# Side-chain swaps in a nanobody designed against TsaE

A helical glutamate, with an aspartate beside it and a tyrosine one turn along, marks the site considered here on TsaE, a tRNA threonylcarbamoyladenosine biosynthesis protein from Bacteroidota. The binder is a nanobody (VHH), numbered sequentially rather than by an antibody scheme. All structures and binding changes below are computational predictions, not observations.

Target sequence: MIYSLDQIDKVARKIIDDLEEHKVICVNGDMGAGKTTLIKKIGEFLGVSDAIHSPTFAIVNEYHCNDDTPMYHFDFYRITNILEAVNLGIEDYFYSNHLCFIEWSENITNLLPEKYLNINIKLTSESQREISFESYDRRK

Starting nanobody: QVQLQESGGGLVQAGGSLRLSCAVSGIVSEIRLPYWYRQAPGKQRELVAIILPGDKLVYADSAKGRFTISRDNTKNTVYLQMDNLKPEDTAVYYCNALGLSGRYWGQGTQVTVSS

## 1. p.Leu57Pro

Nanobody Leu57, in CDR2, has no lasting contact with TsaE. With proline there, the predicted effect is positive, and the swap is kept. Pro57 also stays off the target, but neighbouring Lys56 gains a hydrogen bond to target Asn110. Proline may act indirectly by restricting the backbone.

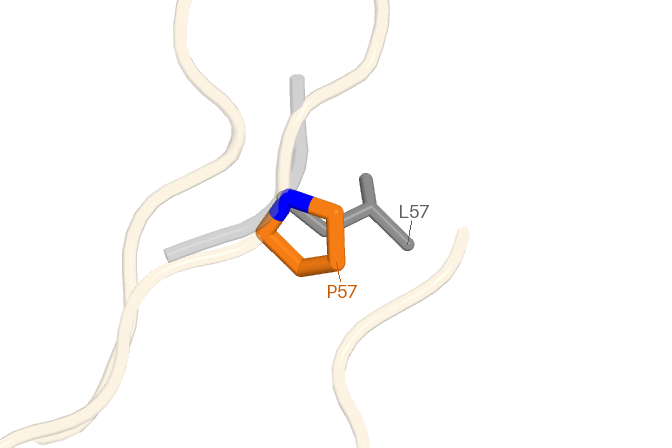
p.Leu57Pro, with the old side chain gray and the new one orange; target residues, blue in these close-ups, are too distant to appear here. Each close-up shows one of several predicted models, with close polar atoms joined by dashes; the text counts only contacts that most of the models share.

## 2. p.Tyr59His

Tyr59 of CDR2 only grazes target Leu83. The variant outperforms the best design so far in silico and replaces it. His59 is equally peripheral, while nanobody Ile50 now rests against target Val86, so the benefit may come from a small adjustment in packing.

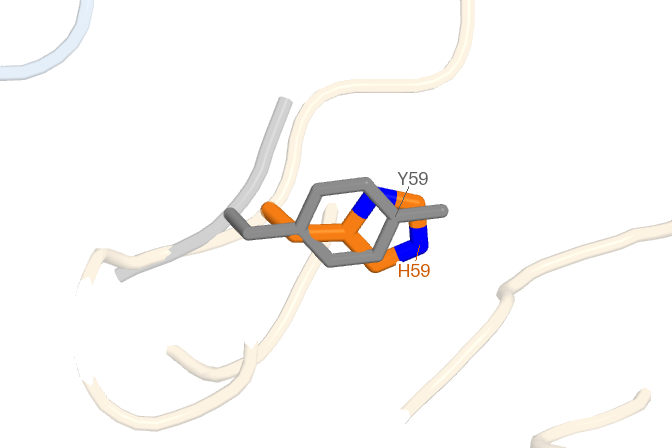
p.Tyr59His, with no target residue near enough to draw.

## 3. p.Arg32Pro

In CDR1, Arg32 lies against target Tyr95 and near the like-charged Arg139. This variant is predicted to bind far worse and is dropped. Pro32 makes no stable contact. Nanobody Leu100 reaches Tyr95, but Leu33 and Arg103 lose their hold on target Glu91, and Ile50 leaves Val86. Proline probably distorts the loop as well as removing a long side chain.

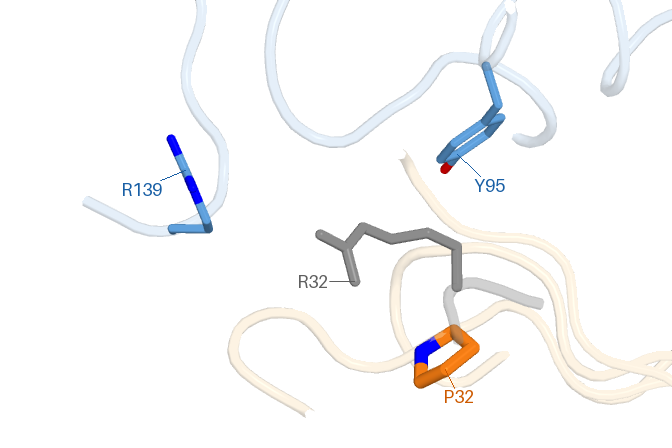
p.Arg32Pro beside target Tyr95 and Arg139.

## 4. p.Ile50Leu/p.Pro53Asp/p.Leu100Gly

In CDR2, Ile50 contacts target Val86 and Pro53 contacts Leu111, while Leu100 of CDR3 brushes Tyr95. The combination underperforms in silico and is not kept. Leu50 still meets Val86, Gly100 remains marginal, and Asp53 gains packing and a backbone hydrogen bond with Asn110. Nanobody Arg32 leaves Tyr95 for Pro113 and the Leu112 backbone, approaching like-charged Arg138, and Leu33 loses Glu91 and Tyr95. Weaker CDR1 packing may be the cost, but no single swap can be blamed.

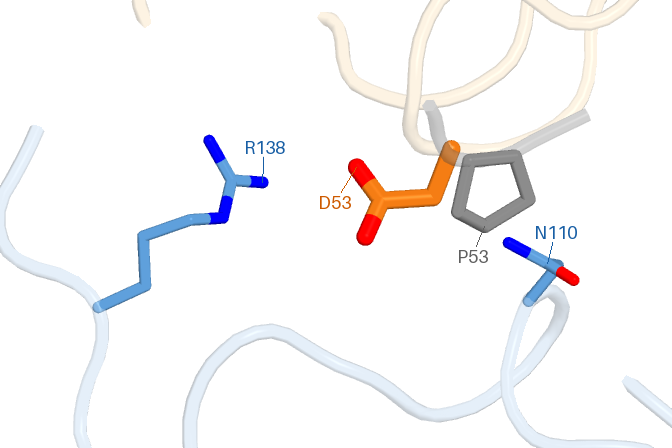
p.Pro53Asp near target Asn110 and Arg138, with the old binder overlaid on the new pose.

## 5. p.Ile50Tyr

Nanobody Ile50 makes a hydrophobic contact with target Val86. The predicted effect of tyrosine is strongly negative, so isoleucine stays. No reliable complex emerges, perhaps because the ring is too large for the space beside Val86.

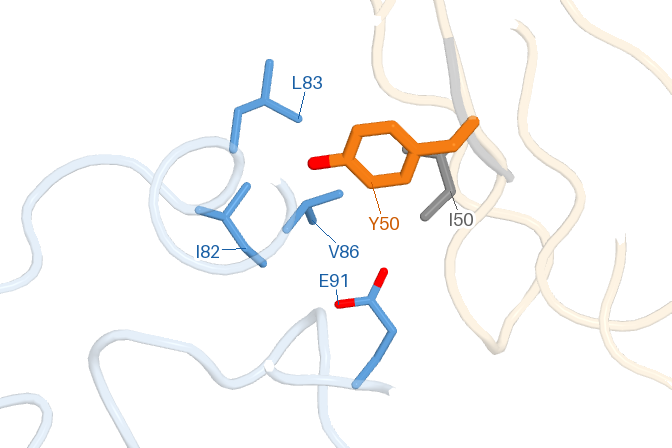
p.Ile50Tyr overlaid on the earlier pose, with target Ile82, Leu83, Val86 and Glu91.

## 6. p.Leu98Tyr

Leu98 of CDR3 nestles against target Glu91, Asp92 and Tyr95. The variant underperforms badly in silico and is set aside. Its placement on TsaE is uncertain; a long, rigid ring plausibly cannot fit where leucine does.

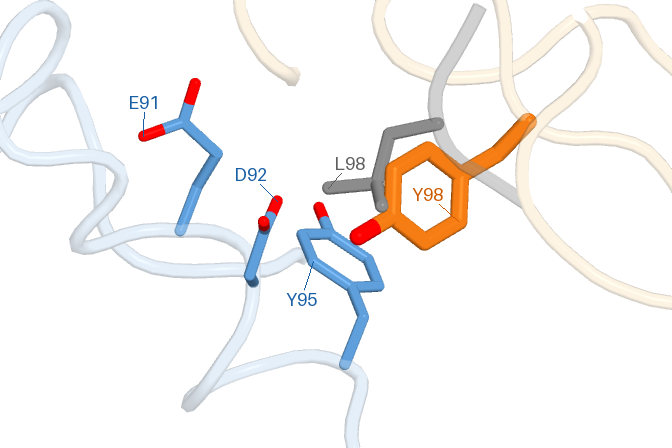
p.Leu98Tyr overlaid on the earlier pose, with target Glu91, Asp92 and Tyr95.

## 7. p.Arg103Ile

Arg103 of CDR3 forms salt bridges with target Glu91 and Asp92. With isoleucine, the nanobody is predicted to bind much worse, and the swap is discarded. No dependable binding geometry is found, consistent with the acidic pair losing its positive partner.

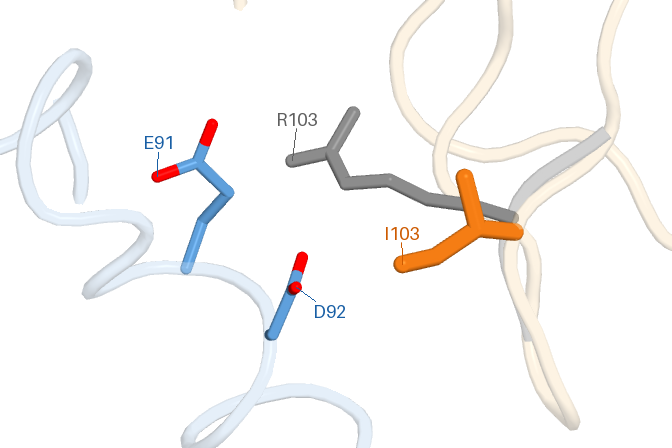
p.Arg103Ile overlaid on the earlier pose, with target Glu91 and Asp92.

## 8. p.Tyr35Trp

Tyr35 of CDR1 both leans on target Glu91 and hydrogen-bonds to it. Tryptophan has a strongly negative predicted effect and is not adopted. The complex cannot be modelled with confidence. The indole is wider and lacks the hydroxyl, and either difference could matter.

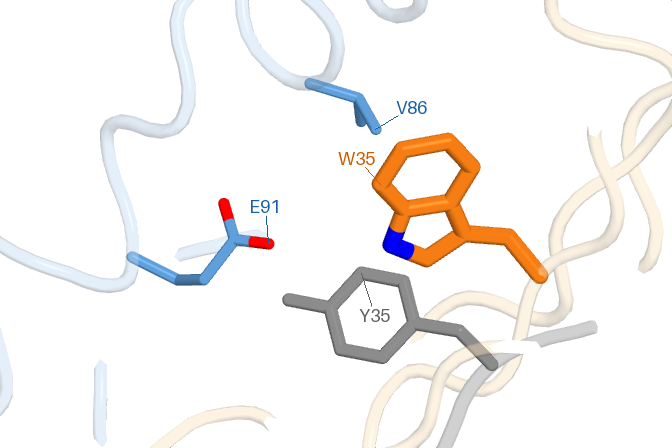
p.Tyr35Trp with target Val86 and Glu91.

## 9. p.Tyr35Arg

Here arginine replaces the same nanobody tyrosine, the hydrogen-bonding partner of target Glu91. This variant is predicted to bind far worse, so Tyr35 remains. Arg35 does form a salt bridge with Glu91, and framework Leu47 reaches Val86, but Leu98 comes away from Glu91 and Asp92. The added charge apparently cannot make up for the ring and the packing around it.

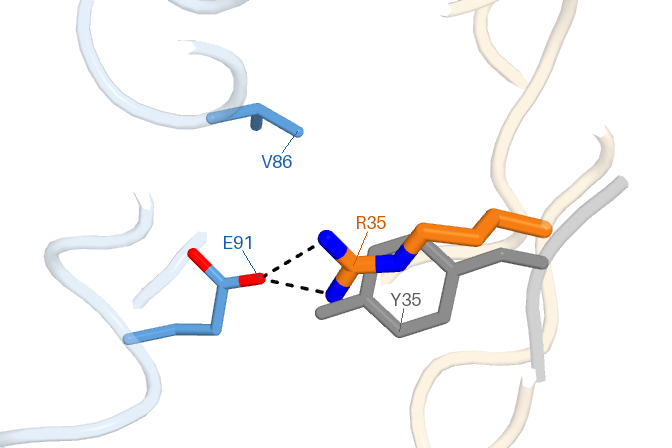
p.Tyr35Arg with target Val86 and Glu91.

## 10. p.Arg103Lys

Nanobody Arg103 bridges target Glu91 and Asp92, and lysine preserves its charge. In silico, the variant underperforms by a wide margin and is dropped. It has no well-defined placement on the target. Arginine's broad guanidinium group may hold neighbouring carboxylates more securely than lysine's amine.

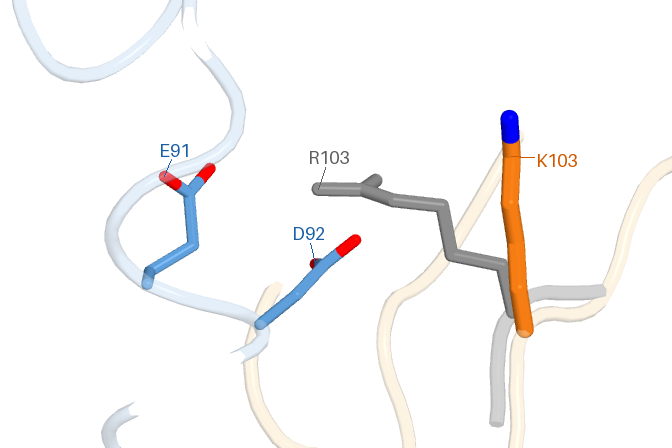
p.Arg103Lys overlaid on the earlier pose, with target Glu91 and Asp92.

## 11. p.Tyr35Arg/p.Leu52Ser/p.Leu98Pro

Nanobody Tyr35 engages target Glu91, Leu52 of CDR2 touches Ile82 and Asn110, and Leu98 meets Glu91, Asp92 and Tyr95. The predicted effect is strongly negative, and none of the swaps is kept. No trustworthy complex results. Arg35 is already damaging alone, so the cost of removing either leucine cannot be read from this variant.

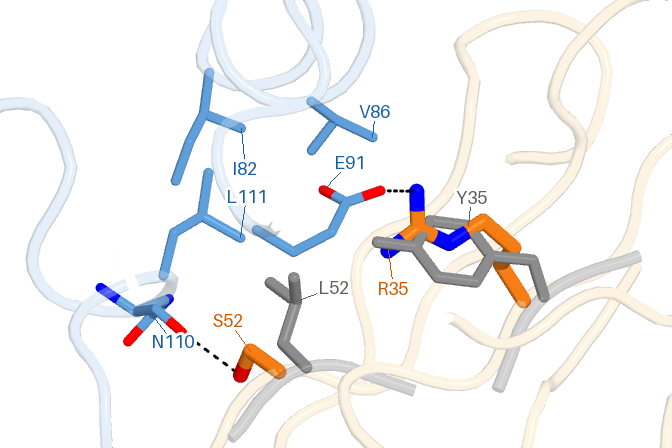
p.Leu52Ser and p.Tyr35Arg with target Ile82, Val86, Glu91, Asn110 and Leu111.

## 12. p.Pro53Val

Nanobody Pro53 sits against target Leu111. Valine outperforms it in silico, giving a new best design so far. Val53 lies against Asn110 and hydrogen-bonds to it, including backbone to backbone. Leu52 picks up Leu111 and Leu100 reaches Tyr95, although Leu33 loses Tyr95, Leu98 loses Asp92, and Lys56 gives up its bond to Asn110. Replacing proline frees a backbone NH, which probably helps. Asp53 also bonds to Asn110 in variant 4, however, so such a bond does not guarantee a gain.

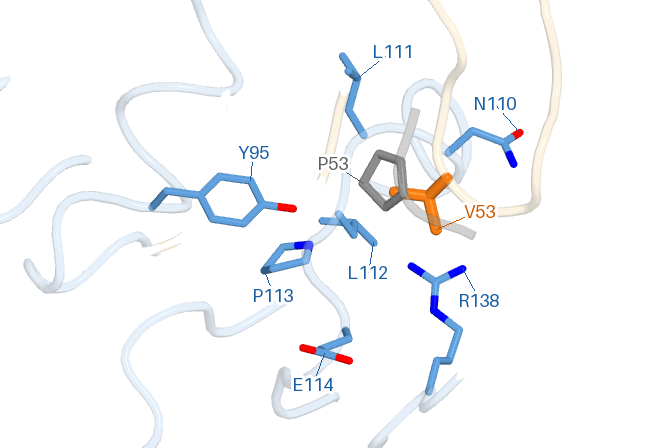
p.Pro53Val near target Asn110, Leu111, Leu112 and Arg138.

## 13. p.Leu33His

Leu33 of CDR1 rests on target Glu91. The histidine variant is predicted to bind much worse and is not retained. His33 hydrogen-bonds to Glu91, but Arg103 loses its salt bridge there, and Val53 loses a backbone bond to Asn110. A polar side chain here may compete with Arg103 for the glutamate.

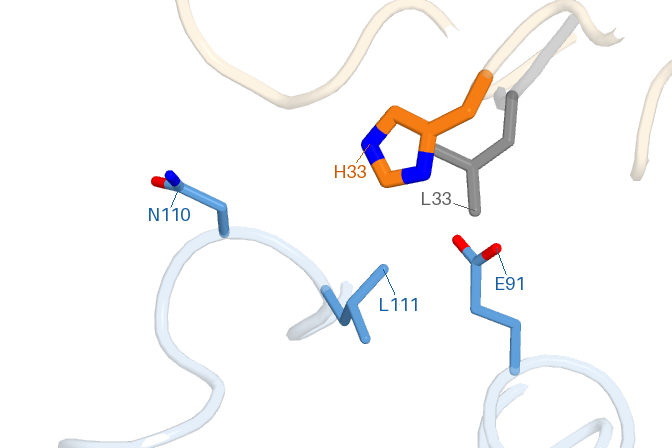
p.Leu33His with target Glu91, Asn110 and Leu111.

## 14. p.Leu33Phe/p.Gly54Asn/p.Val58Ala

Nanobody Leu33 contacts target Glu91, while in CDR2 Gly54 skims Lys140 and Val58 contacts Leu83. Together the swaps have a positive predicted effect, and all are carried forward. Phe33 spans Glu91, Tyr95 and Leu111, Asn54 just reaches Arg138, and Ala58 keeps Leu83. Elsewhere, Leu47 gains Leu83 and Leu98 regains Asp92. Val53 gains Arg138 and loses a hydrogen bond to Asn110, though the backbone-to-backbone link survives. The wider nonpolar coverage of Phe33 is a plausible cause, but it is not tested alone.

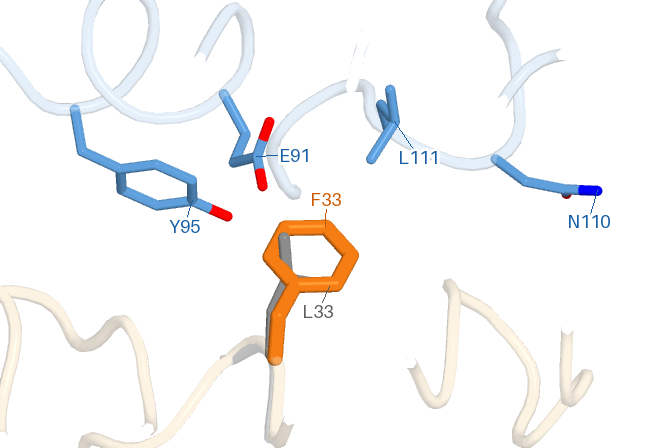
p.Leu33Phe with target Glu91, Tyr95, Asn110 and Leu111.

## 15. p.Phe33Leu/p.Val53Ala/p.Arg103Ala

Nanobody Phe33 covers target Glu91, Tyr95 and Leu111, Val53 meets Asn110 and Arg138, and Arg103 pairs with Glu91 and Asp92. The variant falls far short of the best design so far in silico and is discarded. Its binding mode is unresolved. Losing Arg103 could suffice, judging by variants 7 and 10, although the smaller side chains at 33 and 53 may contribute.

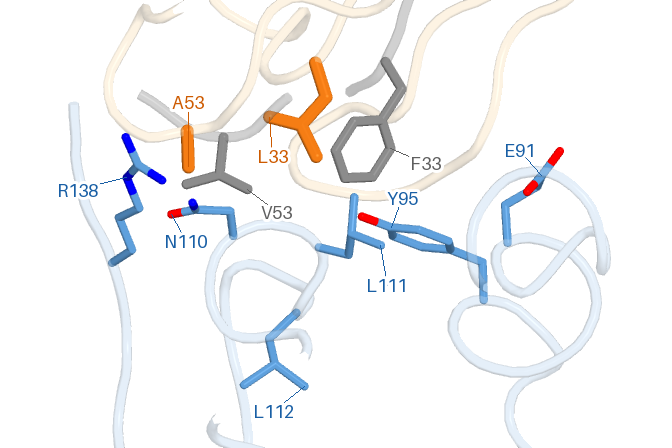
p.Phe33Leu and p.Val53Ala with target Glu91, Tyr95, Asn110, Leu111 and Arg138.

## 16. p.Tyr35Phe/p.Asn54Ser/p.Leu98Val

Nanobody Tyr35 now touches target Val86 as well as bonding to Glu91. Asn54 grazes Arg138, and Leu98 contacts Glu91, Asp92 and Tyr95. Binding is predicted to be far worse, and the swaps are dropped. Phe35 keeps the packing but not the hydrogen bond, Val98 no longer reaches Asp92, and Ser54 has no persistent contact. Small losses around the acidic pair may add up, though their shares cannot be separated.

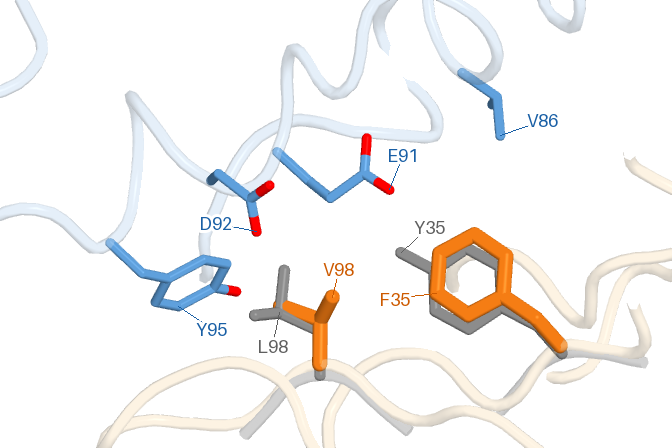
p.Leu98Val and p.Tyr35Phe with target Val86, Glu91, Asp92 and Tyr95.

## 17. p.Leu52Lys

Nanobody Leu52 lies among target Ile82, Asn110 and Leu111. Lysine underperforms severely in silico, so leucine stays. No convincing complex is obtained, probably because this largely nonpolar patch offers nothing to offset a buried charge.

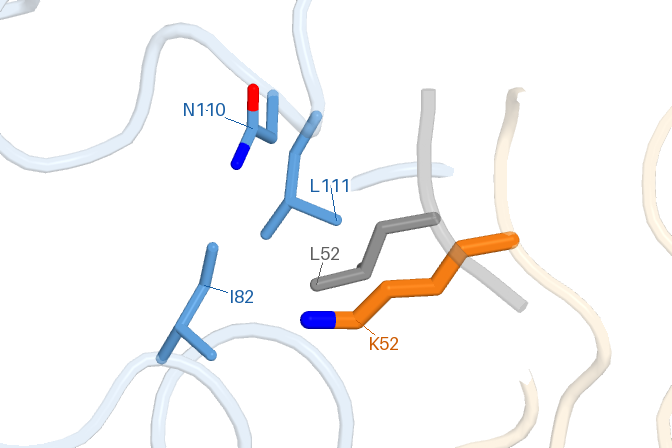
p.Leu52Lys with target Ile82, Asn110 and Leu111.

## 18. p.Phe33Val/p.Val53Asp/p.Arg103Lys

Nanobody Phe33 lies across target Glu91, Tyr95 and Leu111, Val53 contacts Asn110 and Arg138, and Arg103 bridges Glu91 and Asp92. The predicted effect is strongly negative, and the variant is not kept. The nanobody shifts, leaving Val33 only brushing Asn110. Asp53 forms a salt bridge with Arg138 but lacks the backbone link to Asn110, while Lys103 bridges Glu91 and Asp92 and touches Tyr95. Arg32 exchanges its Tyr95 packing and Glu114 salt bridge for hydrogen bonds to Tyr95 and the Asn110 and Leu112 backbones. These polar contacts apparently do not replace the earlier fit, though no one swap is isolated.

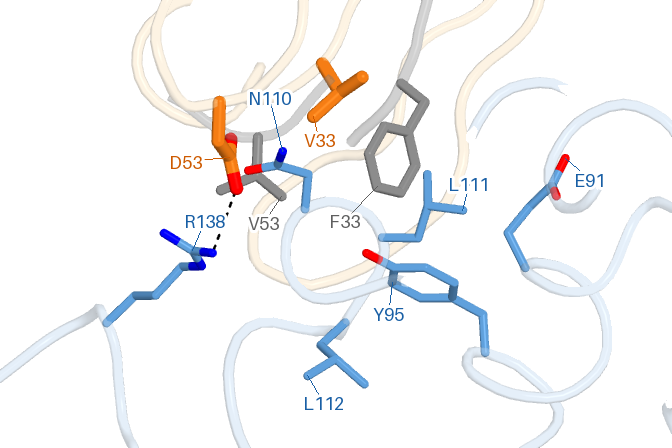
p.Val53Asp and p.Phe33Val with target Glu91, Tyr95, Asn110, Leu111 and Arg138.

## The resulting design

Variant 14 is the best overall, carrying p.Leu33Phe/p.Val53Val's parent swap aside, as set out here: p.Leu33Phe/p.Pro53Val/p.Gly54Asn/p.Leu57Pro/p.Val58Ala/p.Tyr59His. It is predicted to bind far better than the starting nanobody, and its interface is modelled with confidence.

Final nanobody: QVQLQESGGGLVQAGGSLRLSCAVSGIVSEIRFPYWYRQAPGKQRELVAIILVNDKPAHADSAKGRFTISRDNTKNTVYLQMDNLKPEDTAVYYCNALGLSGRYWGQGTQVTVSS

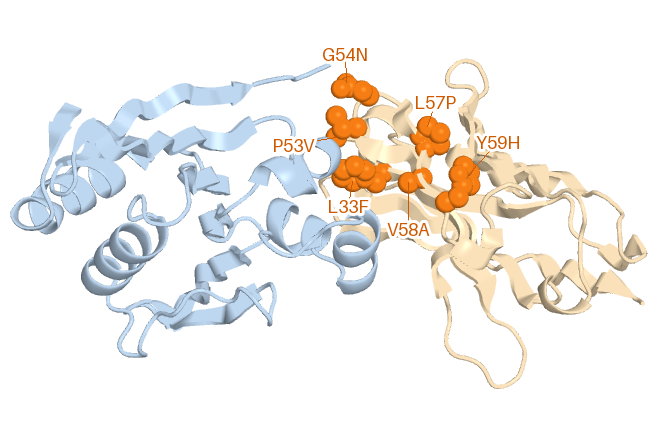
The whole final complex, with TsaE pale blue, the nanobody pale orange and the changed side chains as orange spheres.

## What TsaE asks of a binder

Around target Glu91, Asp92 and Tyr95, the predictions favor arginine at nanobody position 103 for salt bridges, tyrosine at 35 for packing and a hydrogen bond, and leucine at 98 for a close fit. Position 33 appears to suit a nonpolar side chain, with phenylalanine in the best design. Arg32 completes this side, lying against Tyr95 and pairing with Glu114.

Across target Ile82, Leu83, Val86 and Leu111, they favor aliphatic side chains, here nanobody Leu47, Ile50, Leu52 and Ala58. Valine at 53 adds packing and a backbone link to Asn110, and the peripheral positions 57 and 59 favor proline and histidine, apparently indirectly.

The predictions argue against proline at 32, histidine at 33, tryptophan or arginine at 35, tyrosine at 50 or 98, lysine at 52, and even a conservative replacement of Arg103. A new hydrogen bond or salt bridge is not expected to help if it disturbs the contacts already surrounding Glu91.